# A Nanobody Against a Viral Tail Protein

The surface we are looking at belongs to a tail protein from a viral metagenome, possibly just one domain of it. Our nanobody covers several strands with exposed methionine and phenylalanine side chains, a neighboring helix, and some surrounding loops.

Here is the target: MATALNTSTYDLLNSQIQAILKTYAQTALITIYSDADGNNVVTDSHGPIKDRQAMSVSYTKSYLGADGTPTSPYLEIFFLDGSTFTEIFKTVDNEHEFWYTLSTGTIKTLSF

Here is the starting nanobody: EVQLVESGGGLVQAGGSLRLSCVASGITVEDSGLAWYRQPPGNERDWVATIFRDLTAYADSVKGRFTVSRDNAKNTLYLQMNSLEPEDTATYYCWDYFNRIWGQGTLVTVSS

In silico complex, binder last:
Amino acid sequence: MATALNTSTYDLLNSQIQAILKTYAQTALITIYSDADGNNVVTDSHGPIKDRQAMSVSYTKSYLGADGTPTSPYLEIFFLDGSTFTEIFKTVDNEHEFWYTLSTGTIKTLSF
Amino acid sequence: EVQLVESGGGLVQAGGSLRLSCVASGITVEDSGLAWYRQPPGNERDWVATIFRDLTAYADSVKGRFTVSRDNAKNTLYLQMNSLEPEDTATYYCWDYFNRIWGQGTLVTVSS
């Protein structure tokens, strides 16, 4: 079951990622879906976001711009390979168009 | 309190070299996931390099020219930049994935 990726879940997700990464020889693996049932994995310029090694999640809240128009809030997932995934919300918090699964992988030896 | 302070930026001729430093406090660089990013004038912030445990990764545009490293005794992250090109002109930031903290940035200007 995939979990909604939004303003009510991001902080717990970041805490879970950090807990995994602070455990010896573990890595946090995230898959991003465009549907709640987990049928459609999101693709970016680095390929499918499937079991990608995540480092952190940040959220930037809306604020009033110079013309009084609220900026869009957004969250960012930072991956080990330098890629990021960004979910931009309209002016309403708790919207979501994406879902995620989180699992634990093992870092024993980097193959390259 | 976690704090990252970059230094070592400046004006350098194309083909030259420069080493940036990011001194950390409130964290141990050996145990942290750290990265360098850069923001060219008028552009978005771009990933440059990541170091986490014994893993390093580089953006394609800097591979072979830039090296990320750390000195655990000085609690400092480094970016050695060789064969600098004018397109490397940017403000360079260090980033702590775990605490989600940016440094203040250090400006690098590469003249032709």

Every structure and outcome here is computed rather than measured, with each change judged from a predicted interface. Numbering runs sequentially along each chain, with no antibody scheme. Each candidate is made from, and compared with, the best design so far, which we call the parent.

## The strand face and the helix

We begin with Y97F and N99S in CDR3, and the candidate is predicted to bind more tightly. Like the tyrosine it replaces, binder Phe97 rests on target Met55 and Phe78 and hydrogen-bonds through its backbone to target Ser56, so the hydroxyl seems dispensable on this nonpolar patch. Position 99 has no lasting contact either way. Binder Arg53 gains a hydrogen bond to the target's Gln26 backbone. We cannot separate the mutations, and both carry forward.

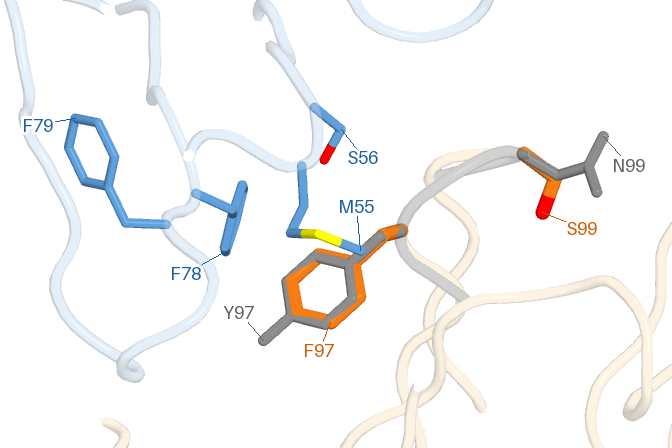
Y97F and N99S near target Met55, Ser56 and Phe78, with old side chains gray, new ones orange and target residues blue. Only one of the repeated predictions is pictured each time, with dashes for its possible hydrogen bonds; the text follows the consensus of the predictions, so the two can differ.

Next come R53Q, F97L and F98V, which the calculation strongly disfavors. In the parent, Arg53 hydrogen-bonds to the target backbone at Leu21, Thr23 and Gln26, while Phe98 lies against Gln18 and Leu21 of the target helix. The candidate cannot be placed reliably. Shortening the arginine and removing both rings plausibly strips away too much, and we keep the parent.

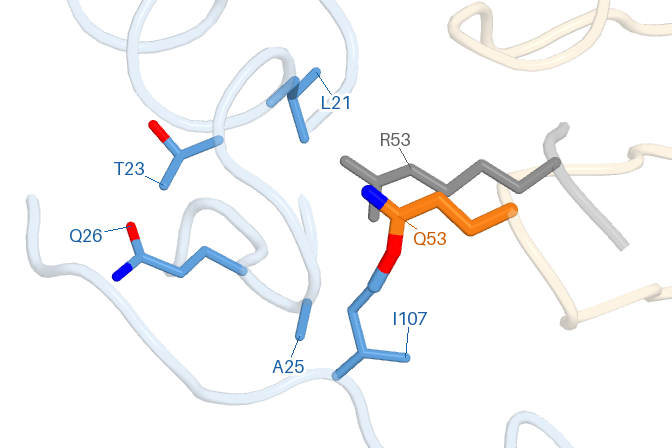
R53Q beside target Leu21, Thr23, Gln26 and Ile107.

With F52K and Y58V, predicted binding is much weaker. Binder Phe52, in CDR2, covers target Leu21 and Met55, whereas Tyr58 only grazes target Phe112. No dependable pose emerges. Burying a lysine's charge among nonpolar side chains is the likelier problem, though nothing isolates it.

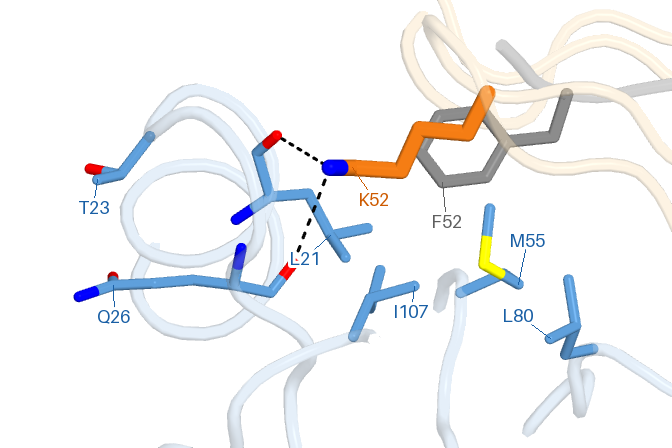
F52K near target Leu21, Met55 and Leu80.

The combination G33A, R53D and F97S is also heavily disfavored, and its position on the target is uncertain. Aspartate cannot donate the hydrogen bonds that binder Arg53 offers the target backbone, and serine is too small to cover target Met55 and Phe78. Alanine adds bulk in CDR1, where Gly33 just brushes that methionine. Any of these could contribute.

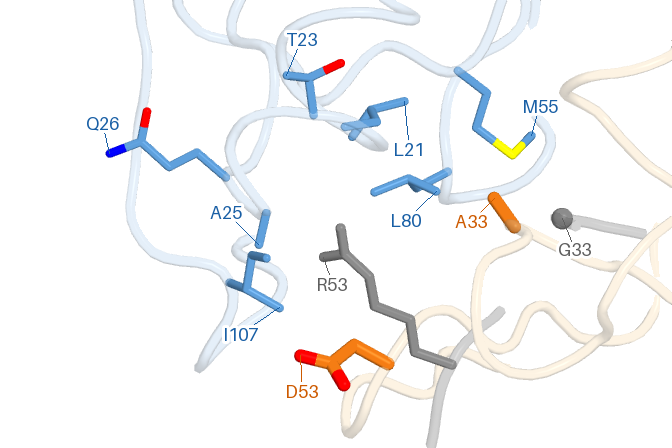
R53D and G33A with target Leu21, Thr23, Gln26 and Met55.

## Around the target's C-terminus

Now take A57S and Y58G in CDR2, a pair the calculation favors. Binder Ala57 sits against target Phe112, while the new serine only skims it and target Leu80. Position 58 stays in marginal contact with Phe112, but the binder's framework Ala49 now meets that ring. Smaller bulk at 58 may let the target's end settle against the nanobody. This becomes the parent.

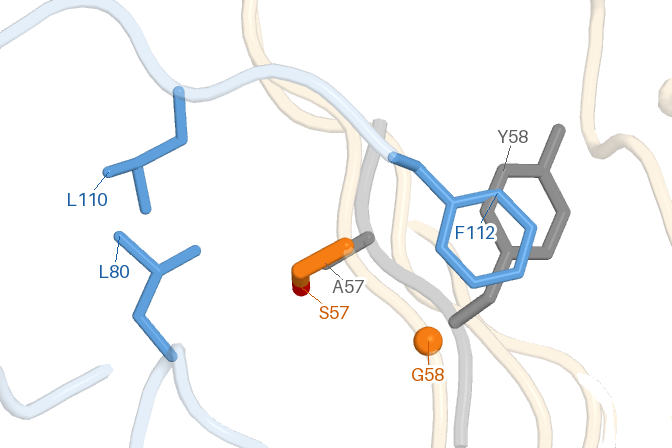
A57S and Y58G beside target Leu80, Leu110 and Phe112.

T56Y with S57W is predicted to bind more weakly. Binder Tyr56 keeps the threonine's contact with target Phe112. Trp57 reaches much further than serine, lying against target Leu80, Leu110 and Phe112 and hydrogen-bonding to the Leu80 backbone. These richer contacts do not explain the result, and they remind us that touching more need not improve a design.

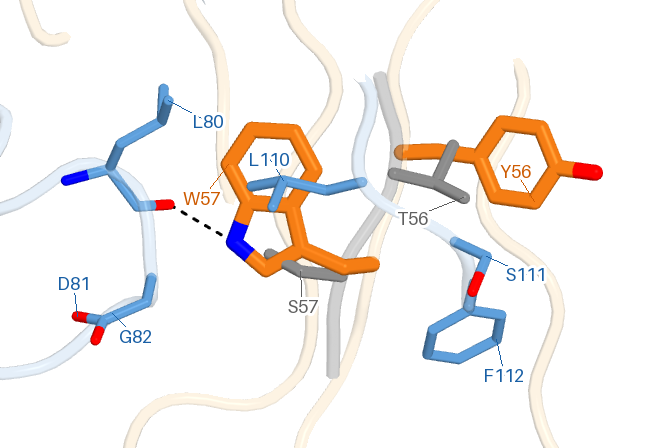
S57W and T56Y near target Leu80, Leu110 and Phe112.

## Between the strands and the loops

For G58F and W95E, the calculation turns sharply against the candidate and finds no trustworthy arrangement. Phenylalanine restores bulk at binder position 58, near target Phe112. Glutamate replaces Trp95, a CDR3 ring resting on target Phe78. The starting design accommodates tyrosine at 58, so I suspect the charge beside Phe78 more.

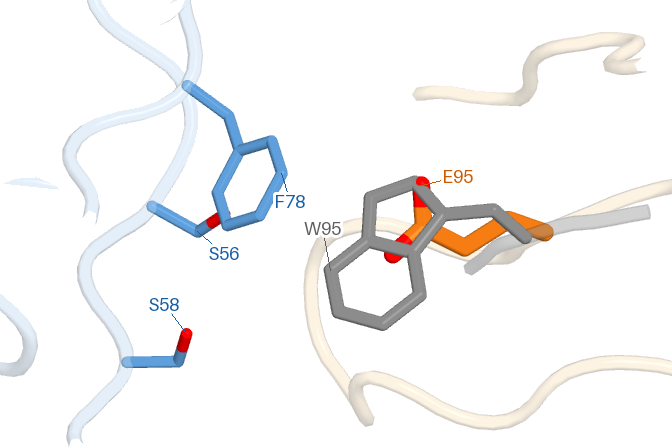
W95E near target Ser56, Ser58 and Phe78.

D54Q, L55M and F97L together weaken predicted binding. Binder Gln54 reaches target Thr109, where aspartate has no steady partner. At binder position 55, methionine keeps leucine's contact with target Ile107 and trades Thr109 for Gln53, Leu80 and Leu110. However, binder Leu97 holds only target Met55, losing Phe78 and the backbone bond to Ser56, and binder Tyr37 also leaves Phe78. Gains at the edge apparently fail to repay losses on the strands.

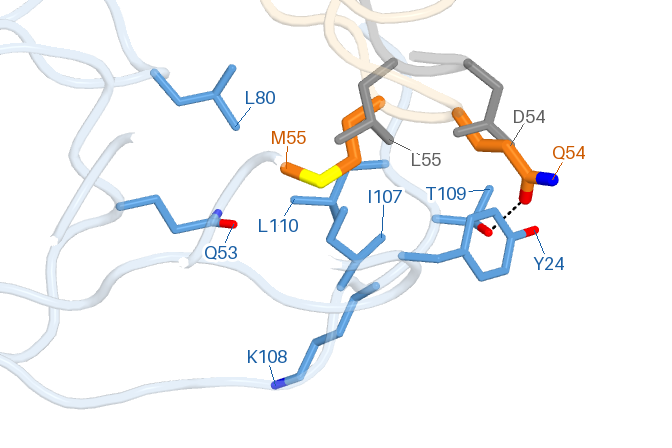
L55M and D54Q among target Gln53, Leu80, Ile107, Thr109 and Leu110.

The pair L55W and W95M is likewise disfavored. Binder Trp55 adds target Leu80 to leucine's contacts with Ile107 and Thr109, but Met95 loses the tryptophan's hold on target Phe78. Binder Arg53 also gives up its bonds to the target backbone at Thr23 and Gln26, gaining one at Lys22. Uncovering Phe78 may be part of the cost. The parent stands.

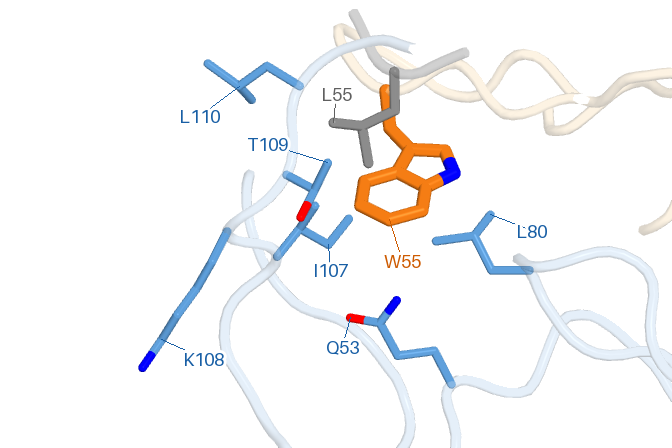
L55W near target Leu80, Ile107 and Thr109.

## Along the helix

R53G and S57A give a candidate predicted to bind far more weakly, with no convincing pose. Glycine erases the binder side chain that bonds to the target backbone at Leu21, Thr23 and Gln26. Position 57 only skims target Leu80 and Phe112, and earlier parents carry alanine there, so suspicion falls mainly on losing the arginine.

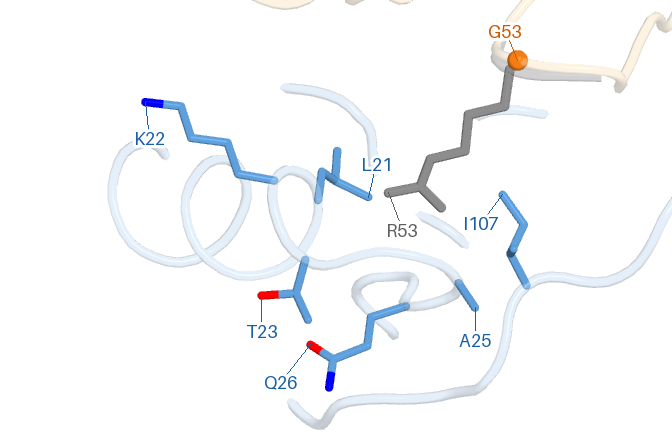
R53G, laid onto the parent's pose, with target Leu21, Thr23 and Gln26.

When we make G33Q and F98P, predicted binding drops steeply, and the placement is again unreliable. Binder Phe98 touches target Gln18, Leu21 and Met55 and makes a backbone hydrogen bond to Gln18. Proline lacks both the aromatic ring and a backbone NH, and it may distort CDR3. Glutamine at binder position 33 could also crowd target Met55.

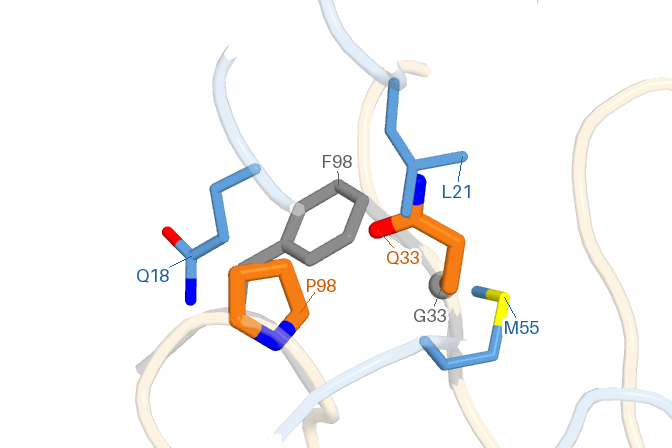
F98P and G33Q, laid onto the parent's pose, near target Gln18, Leu21 and Met55.

## The strand face and its polar rim

The calculation disfavors T50M with R100H. In CDR2, Met50 makes fuller contact with target Leu80 than threonine does. In CDR3, His100 stays against target Ser56 and Ser58 and hydrogen-bonds to Ser56, but loses arginine's reach to Asn14 and the Val57 backbone. The binder also loses Tyr37's contact with target Phe78 and Phe98's bond to target Gln18. New contacts near the target's C-terminus seem not to compensate.

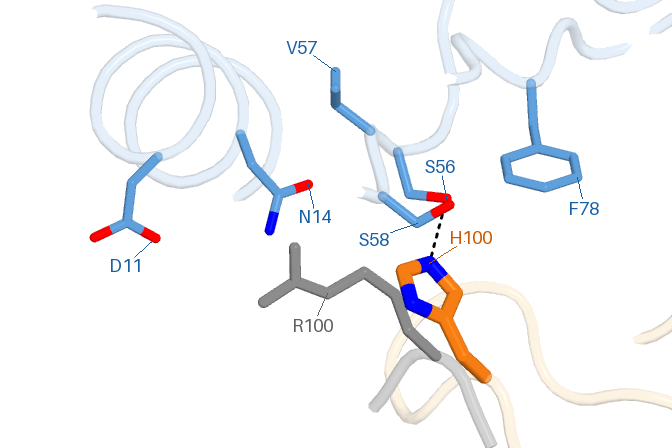
R100H near target Asn14, Ser56, Val57 and Ser58.

F52Y, S99G and R100K are predicted to tighten binding, and the pose shifts. Binder Tyr52 keeps target Leu21 and Met55, leaves Leu80 and Ile107, and adds a hydrogen bond to Gln18. Lys100 abandons arginine's partners for a hydrogen bond to target Tyr74 and a salt bridge with target Glu76. Position 99 still has no steady partner.

Elsewhere, binder Tyr37 and Thr50 gain hydrogen bonds to the target backbone at Gly82 and Leu80, respectively, while Arg53 loses those at Leu21 and Thr23. Well-matched polar groups around a nonpolar center could explain the gain, but no single mutation can claim it. All three enter the new parent.

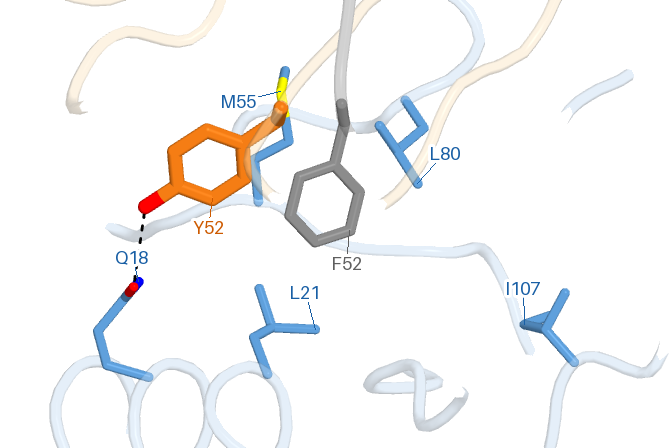
F52Y with target Gln18, Leu21 and Met55.

Against this parent, T50I and F97T are strongly disfavored, leaving the binder without a credible pose. Isoleucine lacks the hydroxyl that presumably links binder Thr50 to the target's Leu80 backbone. Threonine at 97 is too short to replace a ring spanning target Met55, Phe78 and Gly82. Either loss could matter.

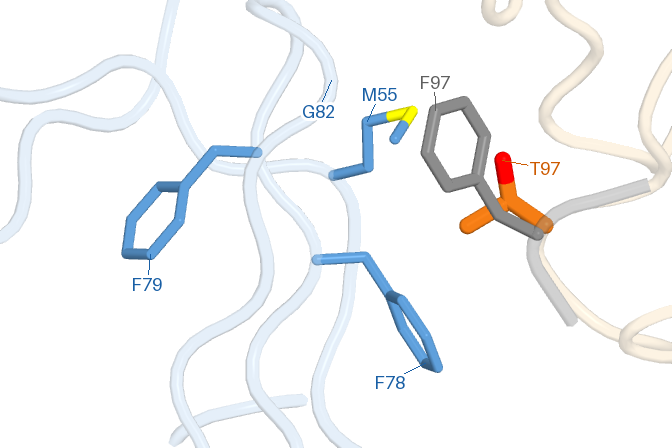
F97T, laid onto the parent's pose, near target Met55, Phe78 and Gly82.

Much weaker binding is also predicted for S57I and F97W. Binder Ser57 lies against target Leu80, where isoleucine brings a bulkier, branched group. Tryptophan keeps position 97 aromatic but may be too large for the space beside target Phe78 and Gly82. With no reliable pose, crowding remains a guess.

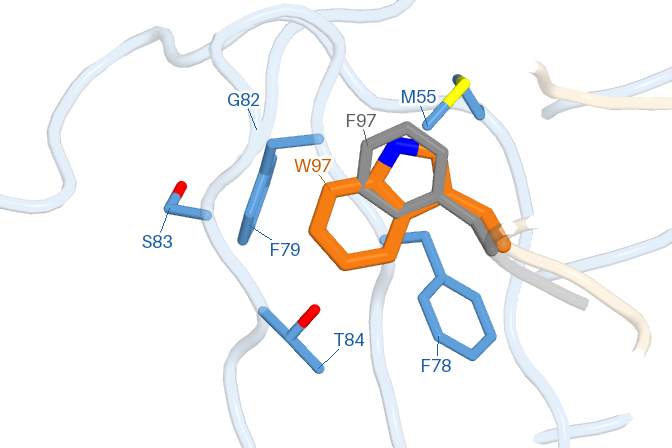
F97W, laid onto the parent's pose, near target Met55, Phe78 and Gly82.

S57V with K100N is predicted to bind far more weakly, and the nanobody shifts. Binder Val57 only grazes target Leu80, Leu110 and Phe112. Asn100, short and neutral, loses lysine's links to target Tyr74 and Glu76, and the hydrogen bonds from binder Tyr37 to target Gly82 and binder Tyr52 to target Gln18 disappear. The lysine may anchor this pose, although valine could share the blame.

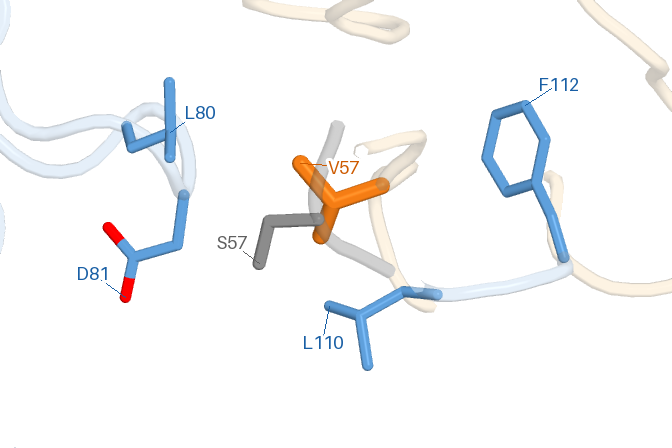
S57V near target Leu80, Leu110 and Phe112.

## What this surface asks for

The best design overall carries F52Y, A57S, Y58G, Y97F, N99G and R100K. It has a confidently modelled interface and is predicted to bind much more tightly than the start.

Its sequence is: EVQLVESGGGLVQAGGSLRLSCVASGITVEDSGLAWYRQPPGNERDWVATIYRDLTSGADSVKGRFTVSRDNAKNTLYLQMNSLEPEDTATYYCWDFFGKIWGQGTLVTVSS

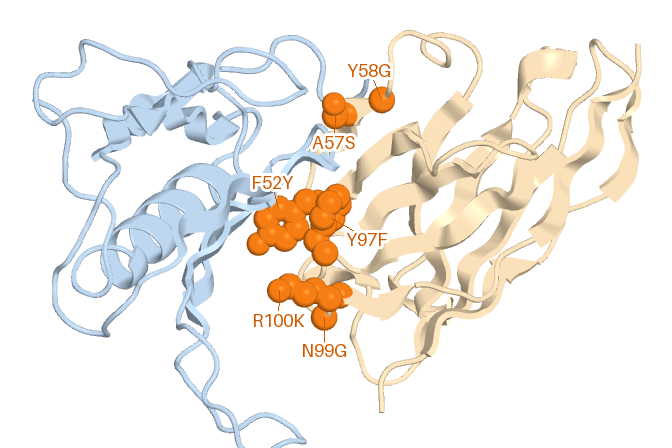
The final complex, with the target pale blue, the binder pale orange and side chains that differ from the start as orange spheres.

The predictions favor aromatic cover for the target's nonpolar center: binder Phe97 over target Met55 and Phe78, Phe98 beside target Ser56 and Phe78, and Tyr52 over target Leu21 and Met55. Around it, they favor specific polar partners. Binder Tyr52 and Arg53 hydrogen-bond to target Gln18, Tyr37 and Thr50 bond to the target backbone at Gly82 and Leu80, and a long, positive Lys100 reaches target Tyr74 and Glu76. Small residues at binder positions 57 and 58 accompany a fit in which target Phe112 rests against Thr56 and the framework.

Since mutations always come in groups, each warning is an inference. Still, the predictions argue against losing binder Arg53 or Trp95, putting charge on the nonpolar center, replacing the rings at 97 and 98 with nonaromatic side chains, enlarging 97 to tryptophan, or adding bulk at 33 and 57.